The patch of target that this nanobody covers is built around a helix bearing aromatic side chains among charged ones. Beside it lie a short helical turn, parts of the neighbouring strands and several loops, one of them acidic. The target is a DUF6980 domain-containing protein from Frankineae bacterium MT45, and the sequence used may be just one domain of it. Every structure and binding effect described here is calculated, with none measured in the lab.

Target sequence: MSDEPPHMCEGMARALADLDVPVLYFDRFREYSIRVEDGGSASLAIEYCPFCGIELPSSLRVQWFDRLDQLGLEPESSALPLDLRTGAWWRRPPEPSGR

Starting nanobody, 122 residues: QVQLVESGGGLVQPGGSLRLSCAASGFIFSNAAMGWYRQAPGKQRELVARFFLGRPANYADSVKGRFTISGDNAKNTVYLQMNSLKPEDTAVYYCNARVDSPRNPYYIYSYWGQGTQVTVSS

The two are predicted to dock like this:
């Protein structure tokens, strides 16, 4: 339950379960996207659910890179904290002394 | 082989403008987070501007309103337009690409250019 995508309407659930439908969810970045069919890994982040029309939670990909910059780490570093390798880093809010 | 080559640095007077270019090769440009960083002597390298396809550009507070990052997918080139330059902008400017792996988008590689010097002095 706690590791599920934050938005899973009926249409989204069907799309994410179907390998032939190019709608993607990347949990590390909390990012919904559409695959670009160019032979690579490119995708286009989406801001609204195409099935039910609600505004999706925003992608955290930029925030993830900002966290790496703060730590002085490259994405491929073996020193990358374990919680940054999964969605754990955004599911555990900071201690309640601030942000 | 991934390559990033910066150009367009130089000496300019306060209030002047420069346009930096970063020619990229060896990856699909549209699946990268492209950015400009700068490092002044004795300081840590800091983010200046970054963008990723389909998202608004992100800028350091010190450059908002003066600098603009843009890209030309046809030329695989990223630009940094720098207006209203100040002595505090003096630094080596580095292009950075953070590229999703084609085989597994959870693996991301980081590449850096060699840097181009910008000097703002009267």

Residues are numbered sequentially along each chain, not by an antibody numbering scheme. Each variant makes a pair of substitutions in the best design so far and is compared with it.

The first variant combines S101A and I108A in CDR3, and it is predicted to impair binding. In the starting design, the binder's I108 nestles among the target's F29, W64, F65 and P75, while S101 hydrogen-bonds through its backbone to the target's S41. The variant cannot be placed reliably on the target, so its contacts are unknown. Alanine can still offer a backbone hydrogen bond but cannot fill an isoleucine's space, which makes I108A the likelier cause. The starting design stays.

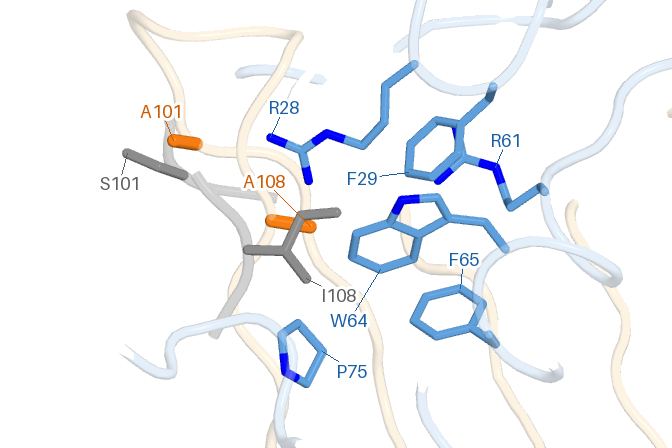
I108A and S101A near the target's F29, W64, F65 and P75, with old side chains in gray, new ones in orange and target residues in blue. In every panel, a dashed line is a polar contact in that particular model; only those that persist from model to model count as bonds in the text.

With F52Y in CDR2 and R98L in CDR3, computed binding goes down. The binder's F52 rests against the target's R61, and R98 lies across F65 and P75 while forming salt bridges with D69 and E74. Leucine removes a positive charge beside those acids, and tyrosine adds a hydroxyl that needs room and a partner. Either could be costly, but the model gives no dependable pose to settle it, and both are dropped.

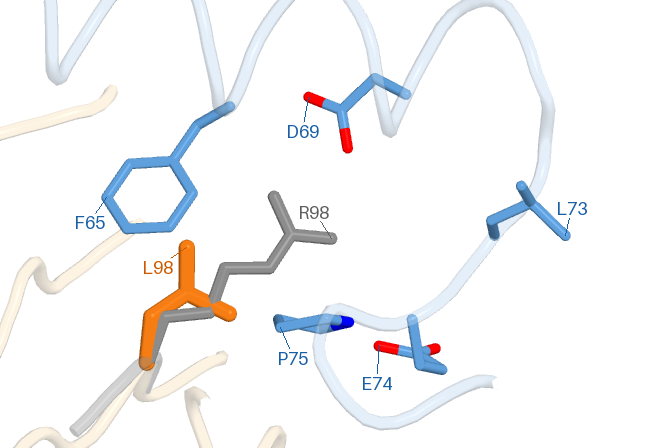
R98L, laid onto the earlier design's pose, with the target's F65, D69, E74 and P75.

D100K together with I108F is expected to give a weaker binder. The binder's D100 forms a salt bridge with the target's R61, so lysine puts a positive charge where a negative one had a partner. Phenylalanine keeps position 108 hydrophobic, but its rigid ring may fit poorly among the target's own rings. Both explanations are inferences, since the variant's placement is uncertain, and the starting design remains.

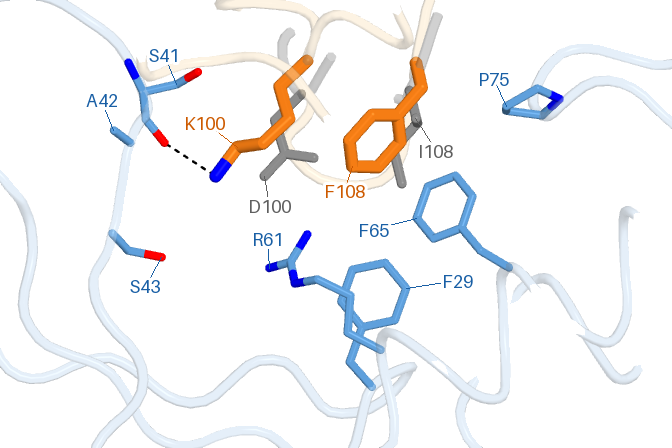
I108F and D100K with the target's F29, R61, F65 and P75.

Pairing L53I with N58H in CDR2 ranks lower. The binder's L53 has no consistent contact with the target, and N58 only grazes V62 and D66 on the target's helix. These sparse contacts do not explain the loss, and the variant has no trustworthy pose to inspect. Neither substitution is kept.

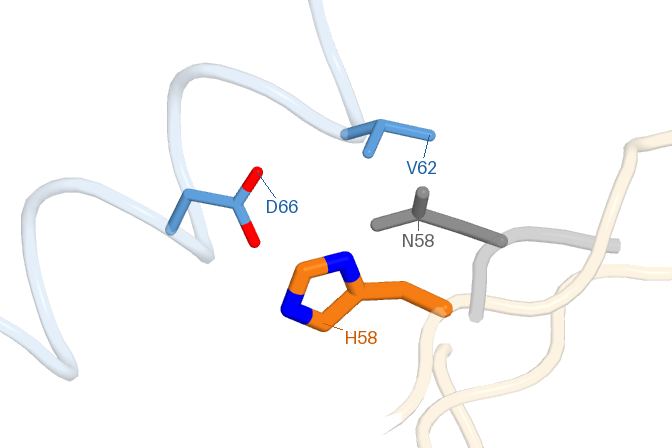
N58H beside the target's V62 and D66.

The next variant carries F52M and R98K, and predicted binding is improved. The binder's M52 lies against the target's R61, as the phenylalanine did. K98 keeps the contact with F65 and P75 but no longer makes the arginine's salt bridges to D69 and E74, so those bridges appear dispensable.

Methionine is more flexible than an aromatic ring and may settle more easily along the target's arginine, while lysine, unlike the earlier leucine, preserves a positive charge near the acids. The contacts show no obvious gain, however, and neither substitution can take the credit alone. Both are carried forward in the new best design so far.

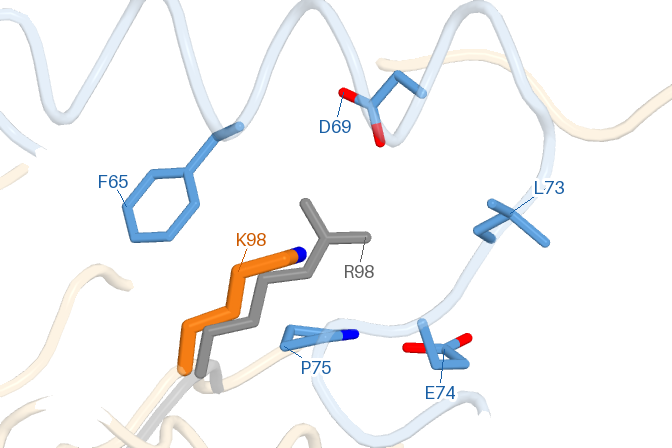
R98K with the target's F65, D69, E74 and P75.

S101R and Y106D, both in CDR3, leave predicted binding essentially unchanged. In the best design so far, the binder's Y106 leans on the target's F26 and R28, hydrogen-bonds to the backbone of D27, and uses its own backbone to bond with R28. Aspartate keeps only that last interaction. R101 merely brushes the target's S41, where serine made a backbone hydrogen bond, and the binder's I108 loses touch with W64.

It is surprising that so much contact can go at no evident cost. An acid near the target's R28 may offer some compensation. The variant is not adopted.

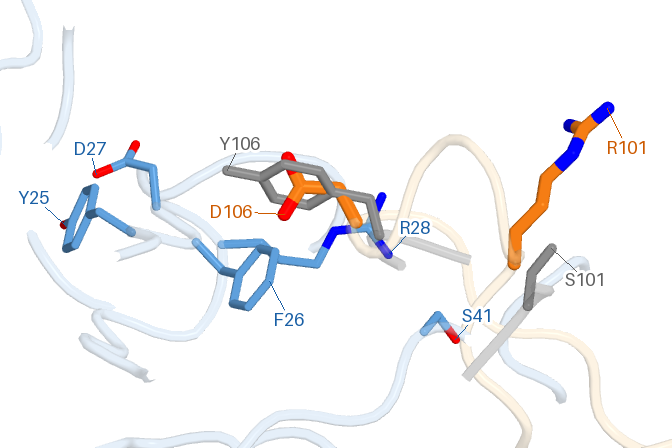
Y106D and S101R with the target's F26, D27, R28 and S41.

Introducing D100W and P105F in CDR3 is predicted to impair binding. Tryptophan cannot reproduce the salt bridge from the binder's D100 to the target's R61. P105 sits against the target's F26, and replacing it both adds bulk and frees a backbone that proline held in check. With no reliable pose, the effects cannot be separated, and the pair is discarded.

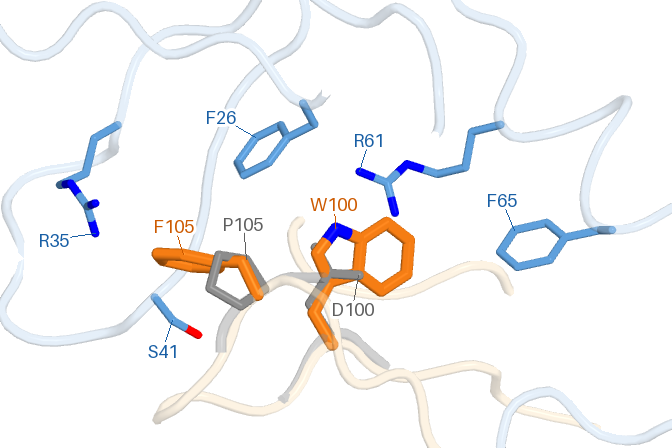
P105F and D100W with the target's F26, S41, R61 and F65.

When A33V in CDR1 is combined with S101R, computed binding goes down sharply, and the model no longer places the nanobody with confidence. The binder's A33 touches the target's F65, and S101 makes its backbone bond to S41. Because S101R was tolerated alongside Y106D, suspicion falls on the valine, whose branched side chain may be too large for the space against F65. Neither is retained.

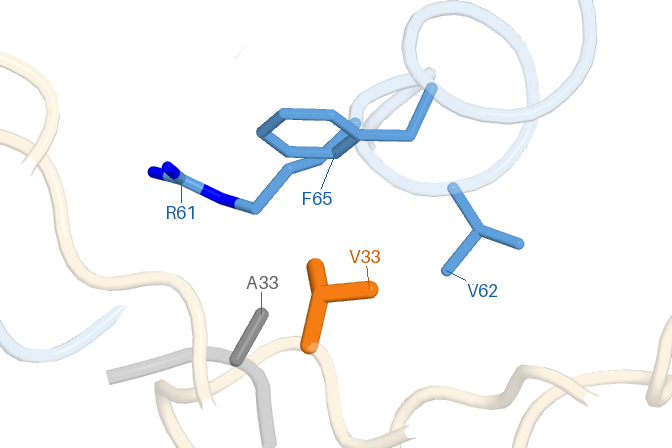
A33V next to the target's R61, V62 and F65.

A variant with D100Y and I108E is expected to be a much weaker binder. Tyrosine removes the charge that pairs with the target's R61, and glutamate brings a charge into the hydrophobic cluster of F29, W64, F65 and P75. Burying a carboxylate there would mean stripping away its water with little in return. That is a plausible reading, though no convincing pose supports it, and the best design so far stands.

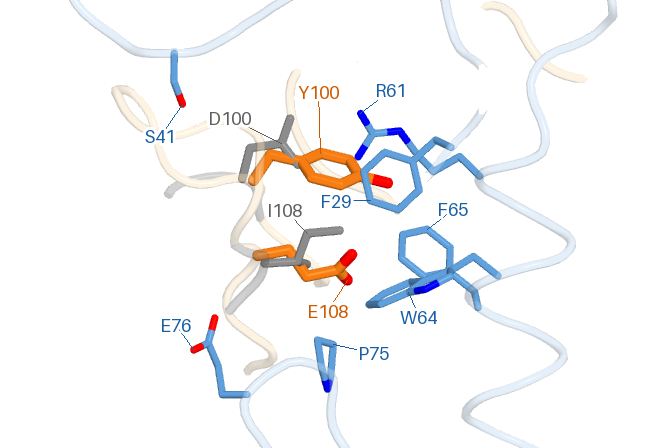
I108E and D100Y, laid onto the earlier design's pose, with the target's F29, R61, W64, F65 and P75.

A33S with Y107T ranks about level with the best design so far. Serine at binder position 33 keeps the contact with the target's F65, which fits the idea that this spot needs a small side chain. In CDR3, Y107 only skims the target's R28 and E76, and the threonine that replaces it rests against E76. The large ring seems to contribute little, but the pair brings no gain and is left behind.

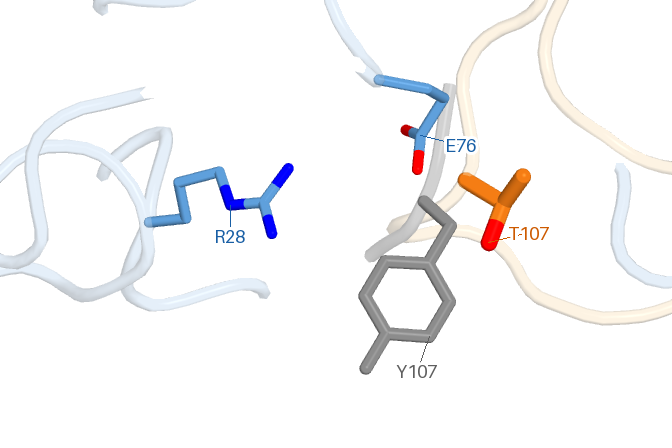
Y107T with the target's R28 and E76.

After the substitutions Y109P and S110N at the end of CDR3, predicted binding is greatly reduced. The binder's Y109 has only a glancing contact with the target's E76, but S110 hydrogen-bonds to E74 and sits against P75. Proline removes a backbone NH and restricts the chain's shape, while asparagine is longer than serine. Either might disturb the fit along this acidic loop, though the variant's pose is too uncertain to tell. Both are set aside.

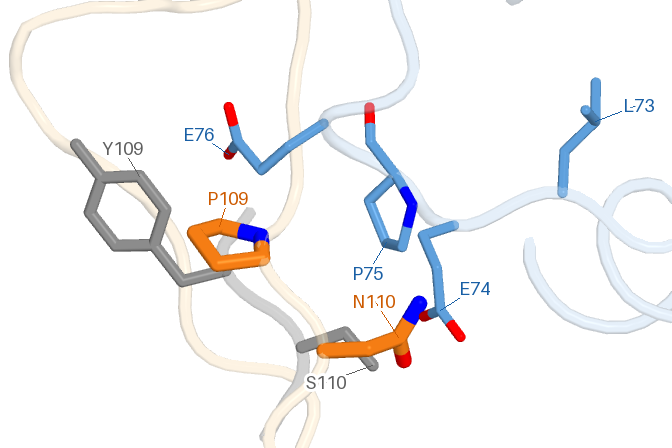
S110N and Y109P, laid onto the earlier design's pose, with the target's E74, P75 and E76.

S101T plus Y107N makes no real difference to computed binding. The binder's T101 preserves the backbone hydrogen bond to the target's S41, an interaction that does not call for any one side chain. N107 gives up the tyrosine's faint contacts with R28 and E76, and the binder's S110 gains some contact with E74. Positions 101 and 107 both look tolerant, and the best design so far is unchanged.

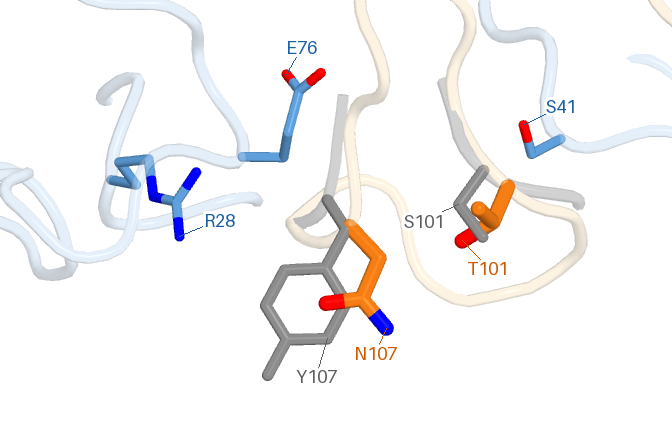
S101T and Y107N with the target's R28, S41 and E76.

Combining R50G in CDR2 with P102I in CDR3 ranks far lower. The binder's R50 lies against the target's F65 and forms salt bridges with D66 and D69, all of which needs a side chain that glycine lacks. P102 hardly reaches the target's S41, although it may help shape CDR3. Losing the arginine is the more obvious explanation, but it is not tested alone and the variant has no dependable pose. The pair is dropped.

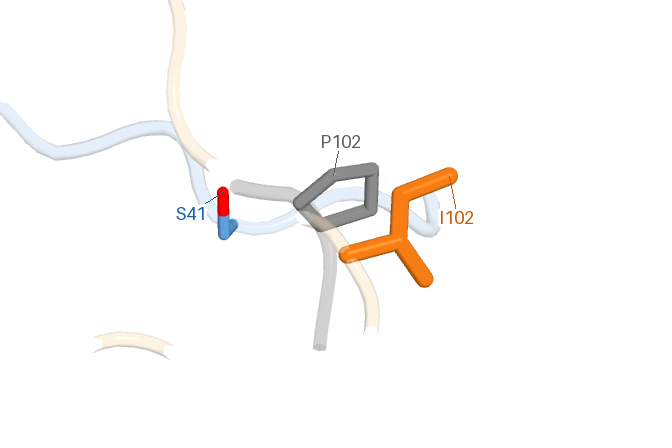
P102I, laid onto the earlier design's pose, beside the target's S41.

With Y106F and S110P, computed binding goes down steeply, and no reliable placement emerges. Phenylalanine keeps the ring that meets the target's F26 and R28 but lacks the hydroxyl for bonding to the backbone of D27. The Y106D variant also lost that bond and held its rank, so S110P is the stronger suspect. Proline has no hydroxyl to offer the target's E74 and may bend the chain away from it. Neither substitution goes forward.

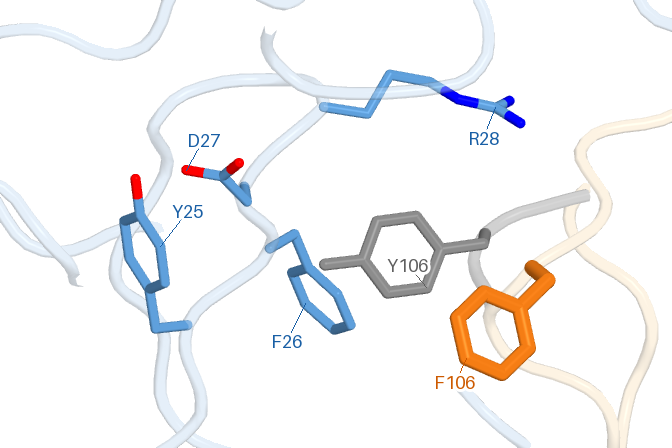
Y106F, laid onto the earlier design's pose, with the target's F26, D27 and R28.

D100E paired with Y107D is predicted to improve binding. The binder's E100 keeps the salt bridge to the target's R61, whereas D107 has no lasting contact with the target. Nearby contacts shift: the binder's Y106 now reaches F29 and S110 lies against E74, while K98 loses P75 and I108 loses W64.

Glutamate's extra length may let CDR3 settle differently while holding on to R61, something lysine, tryptophan and tyrosine could not do by charge pairing. Threonine and asparagine at position 107 came with no gain, but a contribution from the aspartate cannot be excluded. Both substitutions join the best design so far.

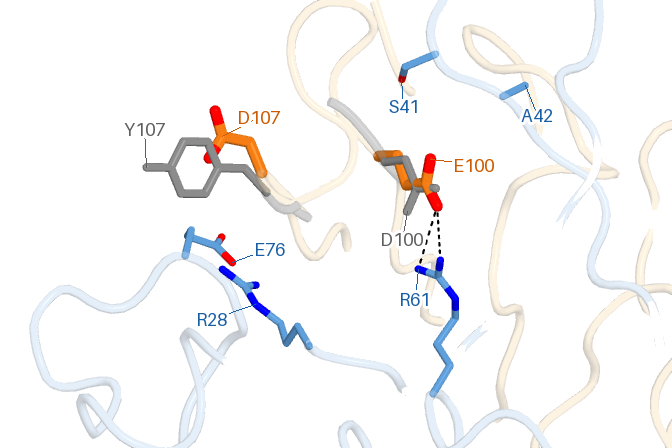
D100E and Y107D with the target's R28, R61 and E76.

The variant bearing Y109W and S110T is expected to be a weaker binder. The binder's W109 rests on the target's E76, as Y109 does in the best design so far. T110 keeps the serine's hydrogen bond to E74 and its backbone bond to E76, and adds a side-chain bond to E76, but loses contact with P75. Elsewhere in the binder, K98 regains P75 and W112 no longer lies against E74.

An added hydrogen bond is evidently no guarantee of a higher rank. The bulkier residues may sit less snugly along the target's loop, and they are not kept.

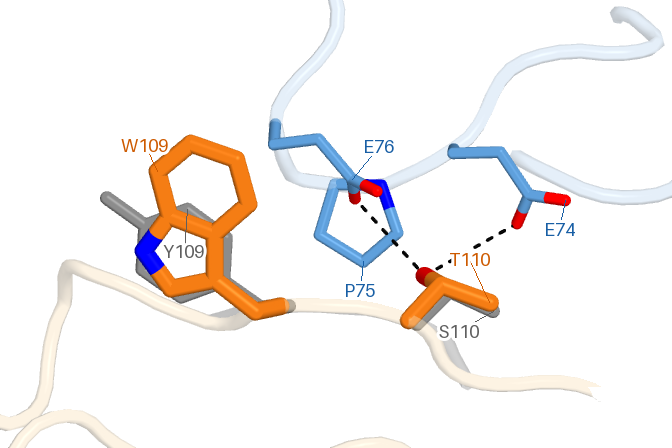
S110T and Y109W with the target's E74, P75 and E76.

R55Y and A57T in CDR2 make computed binding go up. The binder's R55 forms a salt bridge with the target's E31 and a hydrogen bond with S59, but it also sits close to the like-charged R61. Tyrosine gives up those bonds and removes the repulsion. It hydrogen-bonds to both E31 and R61, and its ring nestles against E31, A45, R61 and V62 of the target.

A neutral, polar aromatic seems well suited to a spot with opposite charges side by side. Position 57 stays clear of the target before and after, so the tyrosine probably drives the gain, though it is not isolated. This becomes the best design so far.

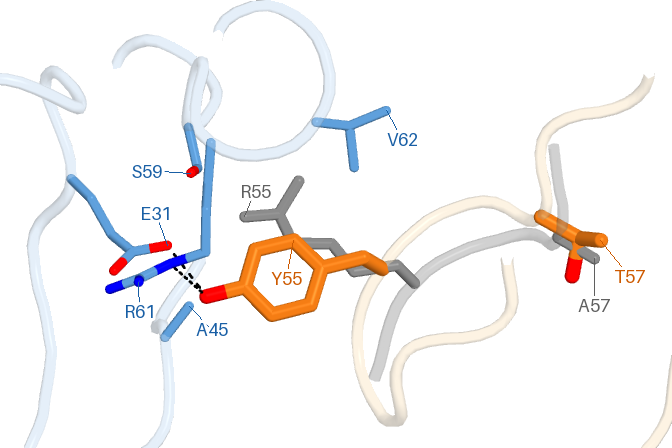
R55Y and A57T with the target's E31, A45, S59, R61 and V62.

With I28T in CDR1 and R103Y in CDR3, predicted binding is about the same. The binder's I28 only grazes the target's D38, and threonine loses even that. R103 has no regular partner, and tyrosine just brushes the target's S41. Both positions lie at the margin of the interface, which probably explains the indifference, and neither substitution is adopted.

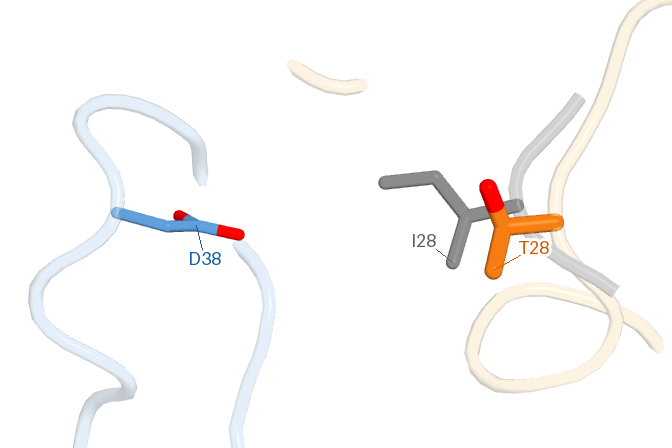
I28T near the target's D38.

The best design overall carries F52M, R55Y, A57T, R98K, D100E and Y107D. It ranks far higher than the starting nanobody, and its interface is predicted with confidence.

Final sequence: QVQLVESGGGLVQPGGSLRLSCAASGFIFSNAAMGWYRQAPGKQRELVARFMLGYPTNYADSVKGRFTISGDNAKNTVYLQMNSLKPEDTAVYYCNAKVESPRNPYDIYSYWGQGTQVTVSS

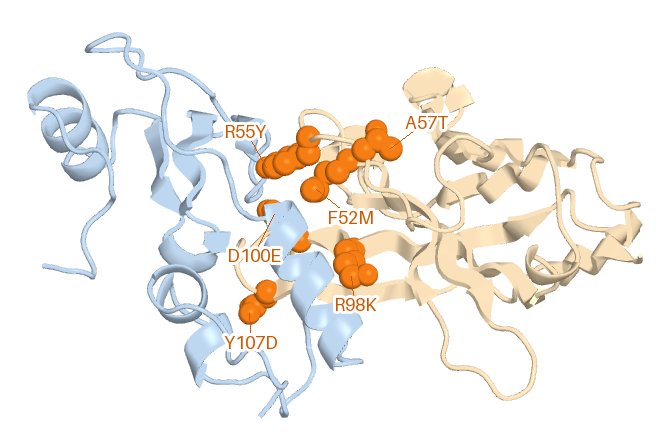
The whole final complex, with the target in pale blue, the binder in pale orange and the side chains that differ from the start as orange spheres.

The predictions favor a binder that surrounds the target's F65 and matches the charges on either side of it. That means a small residue at binder position 33, isoleucine at 108 against F29, F65 and P75, and arginine at 50 to reach D66 and D69, with Y37 and N58 adding hydrogen bonds to those acids. Lysine at 98, introduced together with methionine at 52, also lies against F65. Around the target's R61, the favored arrangement is that methionine, an acid at 100, and a tyrosine at 55 that bonds to both R61 and E31.

Along the target's E74 to E76 loop, the preferred design keeps a small serine at 110, supported by Y109 and the framework's R45 and W112. The binder's P105 and Y106 cover the target's F26 region, although 106 can change without an evident penalty, as can 28, 101, 103 and 107.

The changes to avoid, judging from paired substitutions, are losing the acid at 100 or the arginine at 50, altering the size or polarity of I108, crowding position 33, and putting proline or bulkier residues at 109 and 110. A positive charge close to the target's R61 also appears unfavorable, even when it makes a salt bridge of its own.